# Reshaping a nanobody against a putative phage head-tail adaptor

Our starting design is a 126-residue nanobody, seated mainly through CDR3 against a strand and nearby loops of a putative phage head-tail adaptor from Lactobacillaceae.

Target sequence, possibly a single domain: MQIAVQRLCKVVSFGTVDSVENDNTGDYYTKFVAQFSKHYADYQRTQTQNYQVNGTDLANTIIIVIRSTDKVDKALKAQFKNSEDVYDIVDISKGTTGKPIDYDLVTLKLQKGV

Starting nanobody: QVQLVESGGGSVQAGGSLRLSCAASGNTDLIDTMGWFRQAPGKEREGVAALSTNGGSTYYADSVKGRFTVSLDNAKNTVYLQMNSLKPEDTALYYCAAADIIGSNLERFRRYVDYWGQGTQVTVSA

This is the structural model for those sequences.
Amino acid sequence: MQIAVQRLCKVVSFGTVDSVENDNTGDYYTKFVAQFSKHYADYQRTQTQNYQVNGTDLANTIIIVIRSTDKVDKALKAQFKNSEDVYDIVDISKGTTGKPIDYDLVTLKLQKGV
Amino acid sequence: QVQLVESGGGSVQAGGSLRLSCAASGNTDLIDTMGWFRQAPGKEREGVAALSTNGGSTYYADSVKGRFTVSLDNAKNTVYLQMNSLKPEDTALYYCAAADIIGSNLERFRRYVDYWGQGTQVTVSA
């Protein structure tokens, strides 16, 4: 499915998470370590698409659009500007339009307890 | 594909100035970070300066801060390096570099470089 291309104005960071020990308590917390960022736009699911994902593993996920790259894979996490929330990458749909520039759809799921 | 072509290198006495240019051609809409690296004889290639092509952040090695300025002409897809107060230790082959990600510092940018130029020699004599 081809998406009407909009200007990619927003920025998302991709990176890894580390478990970091709190020296005072010995407890661990998650720290996002950005590796790089990309410009993105939001992808708005249709109402029919929302019904199709309801009750599945894709429930409560969002989709973003980025210019195609080999550098984003499902081993990375994502974090948006001005947010401490960390997202798992659960799917990447690669663009194959044959145009000079292709776009990827990246499906993100918020990590619980983060 | 993207091609990078450097120019503006040369010889200068210490205290002098040079301005390097790097013109990008091809699928330049893919490029989110451009910058400069250098390699002196017997040393590893090191980051010098970089910027995000969307007008965001600039980054400099500590050894060049206050002396070098990186800038971008988006209309020409050309990145510049203005080098002032040159020292003999600035002598190196200077490379233009580009990546399809937004780098957050020179170390991150170096890791993800997709395209390198051929290099332009800068020689600073005492």

Numbering is sequential along each chain, without an antibody scheme. All the structures and outcomes we discuss are model predictions, not laboratory measurements.

CDR3 follows the target from Ala34 to His39 and reaches its Thr69 and Lys71. CDR1 meets the target's Arg67 and Ile101, while CDR2 touches its His39. We compare each variant with the incumbent, the best design so far.

## D32S + I101R + R108L

Together, these substitutions are computed to be strongly unfavorable. The binder's Asp32 originally forms a salt bridge with target Arg67, its Ile101 packs against target Phe36, Lys38 and Lys71, and its Arg108 contacts target Ala34 and Gln35. The variant has no reliable pose. Losing an acid and placing arginine between lysines are both plausible causes.

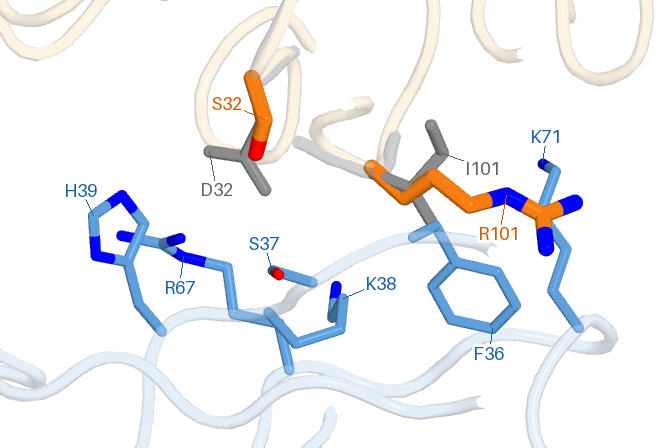
I101R and D32S are overlaid on the earlier pose near target Phe36, Lys38, Arg67 and Lys71, with old side chains gray, new ones orange and target residues blue. These views use one predicted model apiece and draw its polar contacts as dashes; the discussion ignores those that don't recur across predictions.

## N27S + I102K

With this pair, the modelled interaction gets much weaker. The binder's Asn27 only grazes target Pro100, but its Ile102 pairs backbones with target Ser37 and packs against Val11, Lys38 and His39 around it. No dependable pose emerges; I suspect the new lysine's charge is unwelcome near target Lys38.

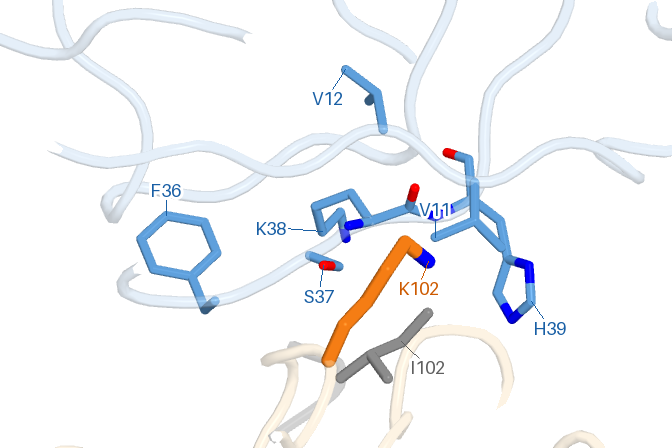
I102K is overlaid on the earlier pose beside target Val11, Ser37, Lys38 and His39.

## D29Y + D100Y

Introducing these tyrosines is computed to be very unfavorable. The binder's Asp29 rests on target Ile101, while its Asp100 hydrogen-bonds to target Lys38 and Thr69 and forms a salt bridge with Lys71. The variant's placement is uncertain, but tyrosine cannot supply that salt bridge, which may explain the loss.

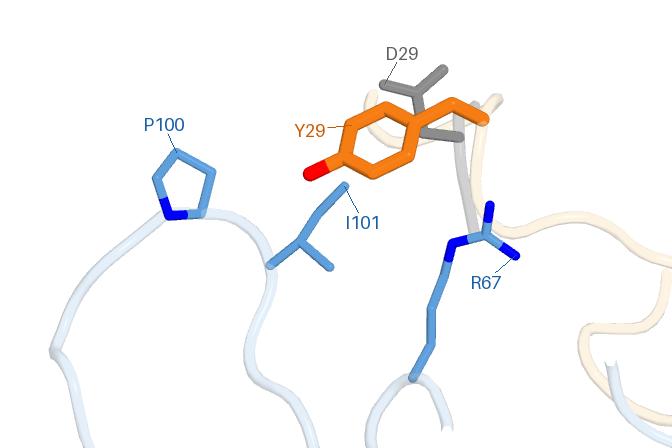
D29Y is overlaid on the earlier pose near target Arg67, Pro100 and Ile101.

## N54L + I102L

Here the modelled interaction is essentially unchanged. At binder position 54, leucine gives up a hydrogen bond to target His39 but packs against it and Leu8. Binder Leu102 reproduces the isoleucine's contacts. Gains and losses may cancel, and the starting design remains the incumbent.

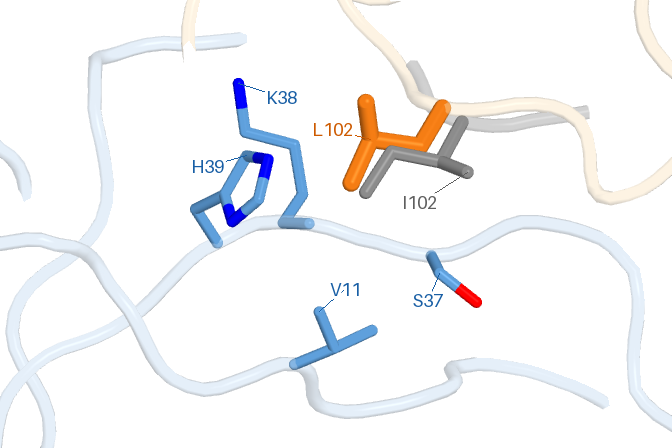
I102L is shown with target Val11, Ser37, Lys38 and His39.

## N54D

This substitution is computed to be favorable, giving us a new incumbent. Like asparagine, the binder's Asp54 hydrogen-bonds to and packs against target His39, while its Arg111 loses a hydrogen bond to target Gln35. Those contacts do not explain the gain. Negative charge may simply suit a surface bearing Lys38 and Arg67.

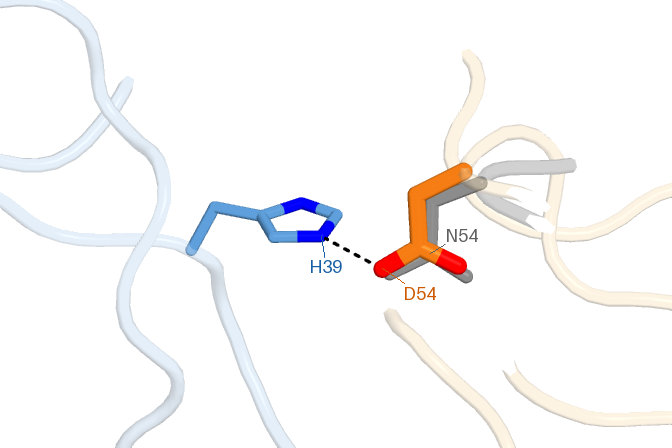
N54D is shown beside target His39.

## N27R + D54Y + D100E

The modelled interaction weakens sharply with this combination. Binder position 27 is peripheral, but tyrosine displaces the acid facing target His39, and glutamate lengthens the one between target Thr69 and Lys71, near the like-charged Asp70. Reach may matter as well as charge, although without a trustworthy pose we cannot assign blame.

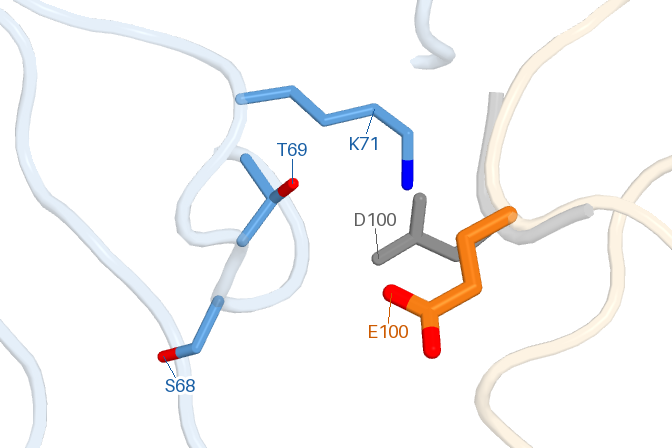
D100E is shown near target Ser68, Thr69 and Lys71.

## D29F + L30I + R108L

This set strengthens the modelled interaction and is carried forward. Binder Phe29 loses the aspartate's backbone hydrogen bond to target Arg67 but covers both Pro100 and Ile101 on the target, a natural nonpolar surface for an aromatic ring. Binder position 30 shifts from target Ile101 to light contact with Arg67.

The binder's Leu108 still packs on target Gln35, and its Arg111 takes over the hydrogen bonding there. The substitutions share the credit.

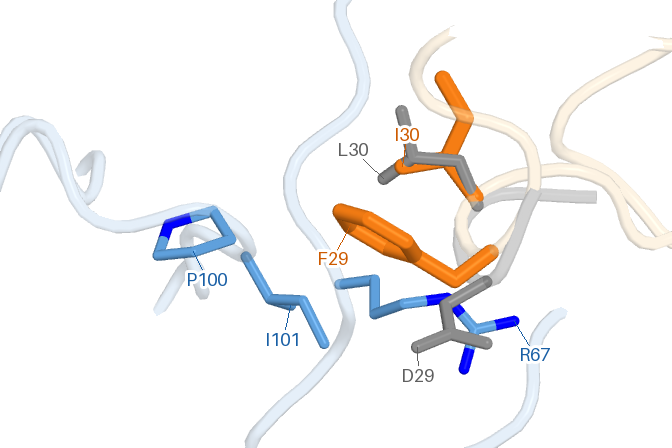
D29F and L30I are shown with target Arg67, Pro100 and Ile101.

## D100Y + Y112R

These substitutions are computed to be highly unfavorable. The binder again loses Asp100's salt bridge to target Lys71, and also the Tyr112 ring that lies against target Gln35, Phe36 and Lys71. No pose is convincing. Removing an acid and adding a base beside the same lysine probably creates an electrostatic mismatch.

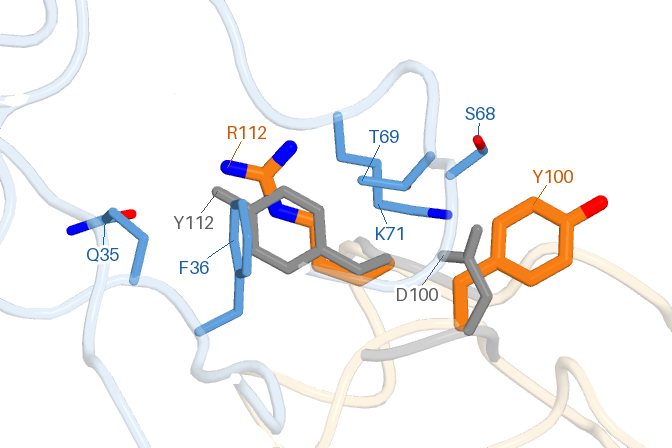
D100Y and Y112R are overlaid on the earlier pose near target Gln35, Phe36, Thr69 and Lys71.

## D32Y

On its own, D32Y makes the modelled interaction weaker. In the incumbent, binder Asp32 forms salt bridges with both Lys38 and Arg67 of the target. Tyrosine hydrogen-bonds to that arginine and packs on target His39, which binder Asp54 no longer packs against. Neutral contacts seem a poor exchange for the charge pairs.

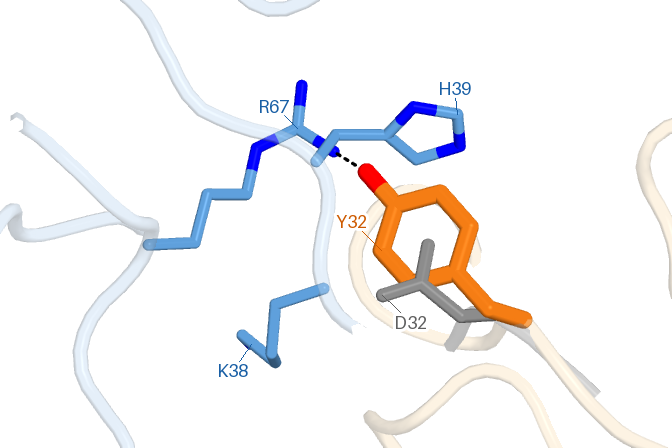
D32Y is shown among target Lys38, His39 and Arg67.

## D32E + G55D + A99S

This variant is computed to be unfavorable. Binder Glu32 keeps the salt bridge to target Arg67 but exchanges the one to Lys38 for a hydrogen bond to His39. Binder position 55 makes no steady contact either way, and binder Ser99 just brushes target Lys71. The longer acid may fit less well, though it is not tested alone.

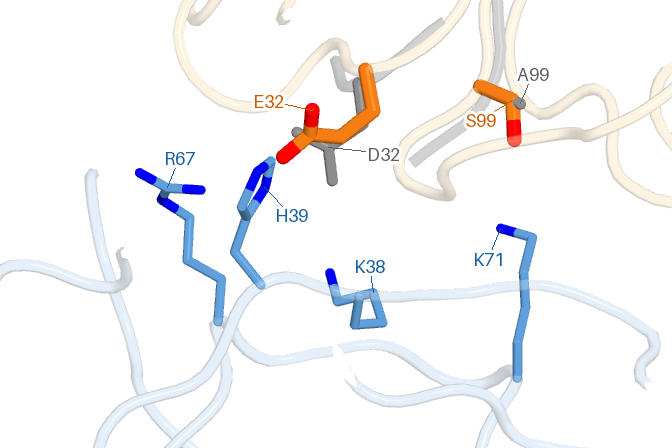
D32E and A99S are shown with target Lys38, His39, Arg67 and Lys71.

## I102T + L108N

The modelled interaction gets weaker with these polar replacements. Binder Thr102 keeps the backbone pairing with target Ser37 and adds a hydrogen bond there, but loses the isoleucine's packing. Binder Asn108 trades packing on target Gln35 for a bond to its backbone, and binder Arg111 releases that glutamine. The new hydrogen bonds apparently fail to compensate.

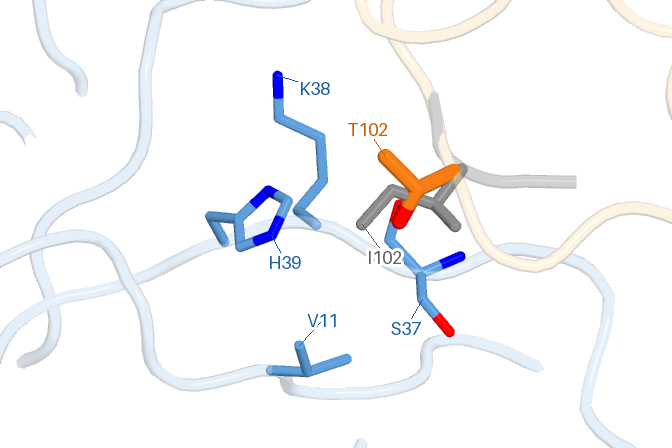
I102T is shown with target Val11, Ser37, Lys38 and His39.

## I102L

Tested alone, I102L is computed to be roughly neutral, so we keep isoleucine. The binder's leucine preserves the packing on target Val11, Ser37, Lys38 and His39, along with the backbone pairing. Either branching pattern seems to fit.

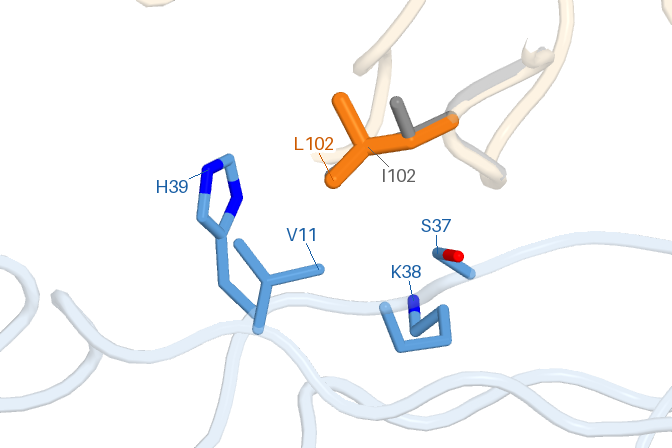
I102L is shown against target Val11, Ser37, Lys38 and His39.

## A99S

A99S leaves the modelled interaction about where it was, and the incumbent stands. The binder's alanine has no steady target contact, and serine only skims target Lys71. This suggests that the earlier loss with D32E + G55D + A99S comes from the other substitutions.

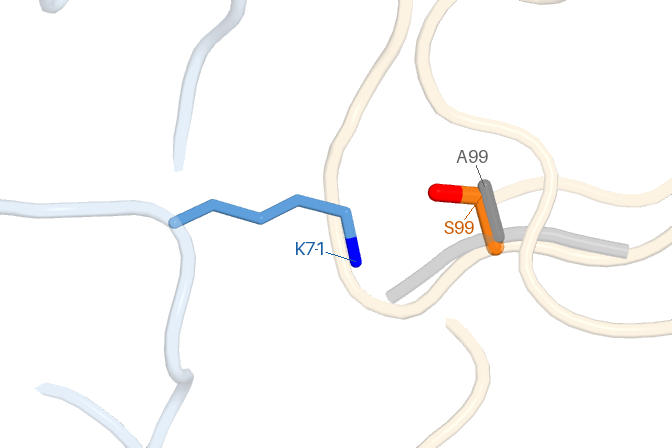
A99S is shown near target Lys71.

## G103P + S104Y

This pair is computed to be favorable and becomes the incumbent. Neither original binder residue steadily touches the target. Now Tyr104 packs on target Ala34 and Gln35 and pairs backbones with the latter, while Pro103 lightly touches target Gln35 and Phe36.

Proline may stiffen the loop as tyrosine extends its hold along the strand, but we cannot separate their effects. Notice that the gain comes despite binder Ile102 losing its packing on target Val11, Lys38 and His39.

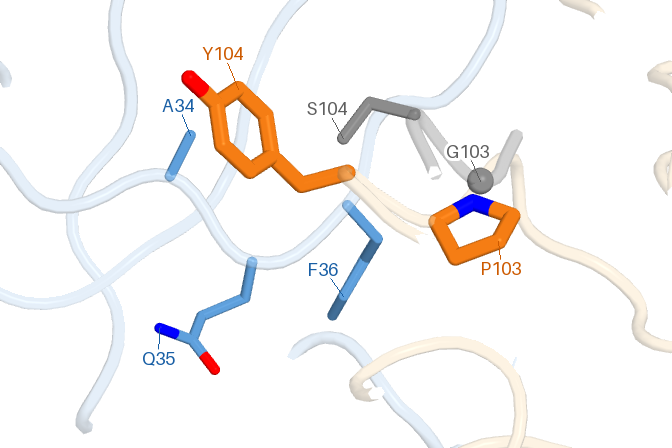
S104Y and G103P are shown along target Ala34, Gln35 and Phe36.

## I101W + Y104L

The modelled interaction becomes far weaker with these substitutions. Binder Ile101 sits among target Phe36, Lys38 and Lys71, where tryptophan may be too bulky, and leucine removes the ring covering target Ala34 and Gln35. With no credible pose, either could be responsible.

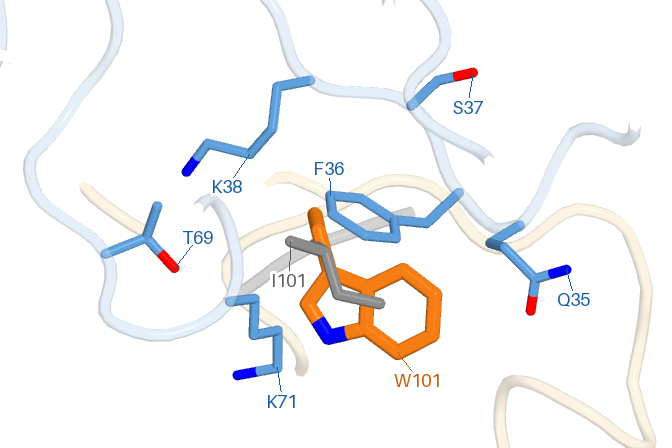
I101W is shown near target Phe36, Lys38 and Lys71.

## D32S + Y104L + Y112V

This combination is computed to be strongly unfavorable. Binder Ser32 loses the salt bridges to target Lys38 and Arg67, Leu104 retains only its backbone pairing with target Gln35, and Val112 packs only on target Lys71. CDR1 also loses packing on target Pro100 and Arg67. The damage is probably cumulative.

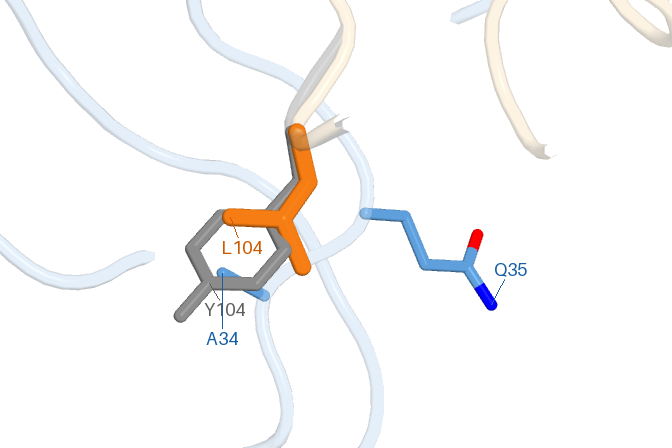
Y104L is shown beside target Ala34 and Gln35.

## Y112L

The computed effect of Y112L is negligible, and tyrosine stays. Binder Leu112 loses contact with target Gln35 but still packs on Phe36 and Lys71, adding a backbone hydrogen bond to the lysine. An aromatic ring appears dispensable here if the side chain reaches both.

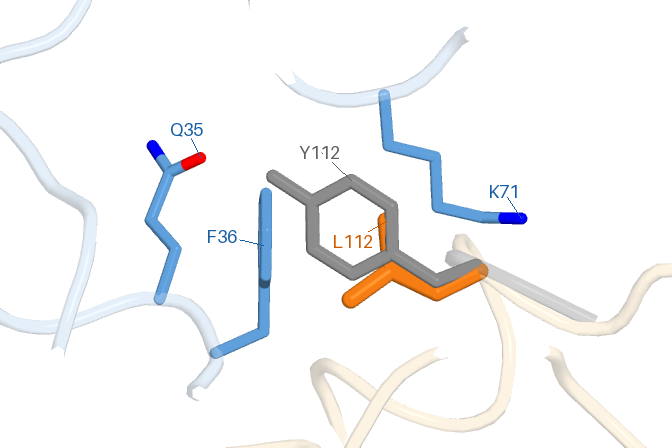
Y112L is shown with target Gln35, Phe36 and Lys71.

## The resulting design

The best design carries D29F + L30I + N54D + G103P + S104Y + R108L. Its interface is confidently predicted, and its modelled interaction is much stronger than the starting design's.

Final nanobody: QVQLVESGGGSVQAGGSLRLSCAASGNTFIIDTMGWFRQAPGKEREGVAALSTDGGSTYYADSVKGRFTVSLDNAKNTVYLQMNSLKPEDTALYYCAAADIIPYNLELFRRYVDYWGQGTQVTVSA

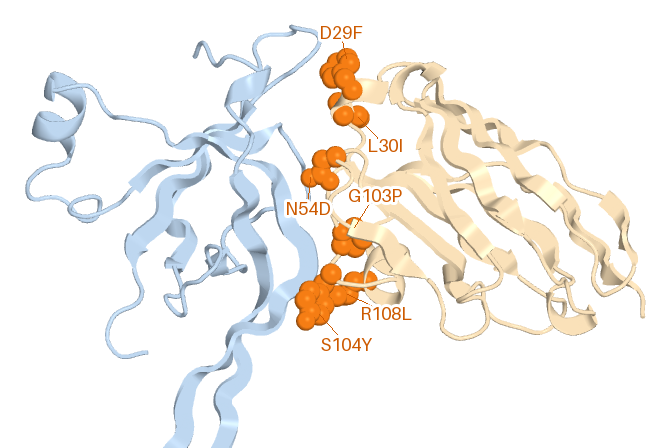
The final complex has the target in pale blue and the binder in pale orange, with side chains that differ from the start as orange spheres.

## What this target wants

The predictions favor short acids facing the target's basic residues: binder Asp32 at Lys38 and Arg67, Asp100 and Asp114 at Lys71, and Asp54 at His39. The evidence is most direct for positions 32 and 54; position 100 changes only in combinations, and 114 is never varied.

They also favor a CDR3 that pairs its backbone with target Ser37 and Gln35 through binder positions 102 and 104. Around that pairing, the preferred binder has Ile101 against target Phe36, isoleucine or leucine at 102, Pro103 with Tyr104, and tyrosine or leucine at 112. Its Leu108 and Arg111 meet target Gln35, and its Phe29 covers the target's Pro100 and Ile101.

The predictions argue against replacing the acids at binder positions 32 and 100. More tentatively, since the evidence comes from combinations, they disfavor positive charge at 101, 102 or 112, extra bulk at 101, and loss of the ring at 104.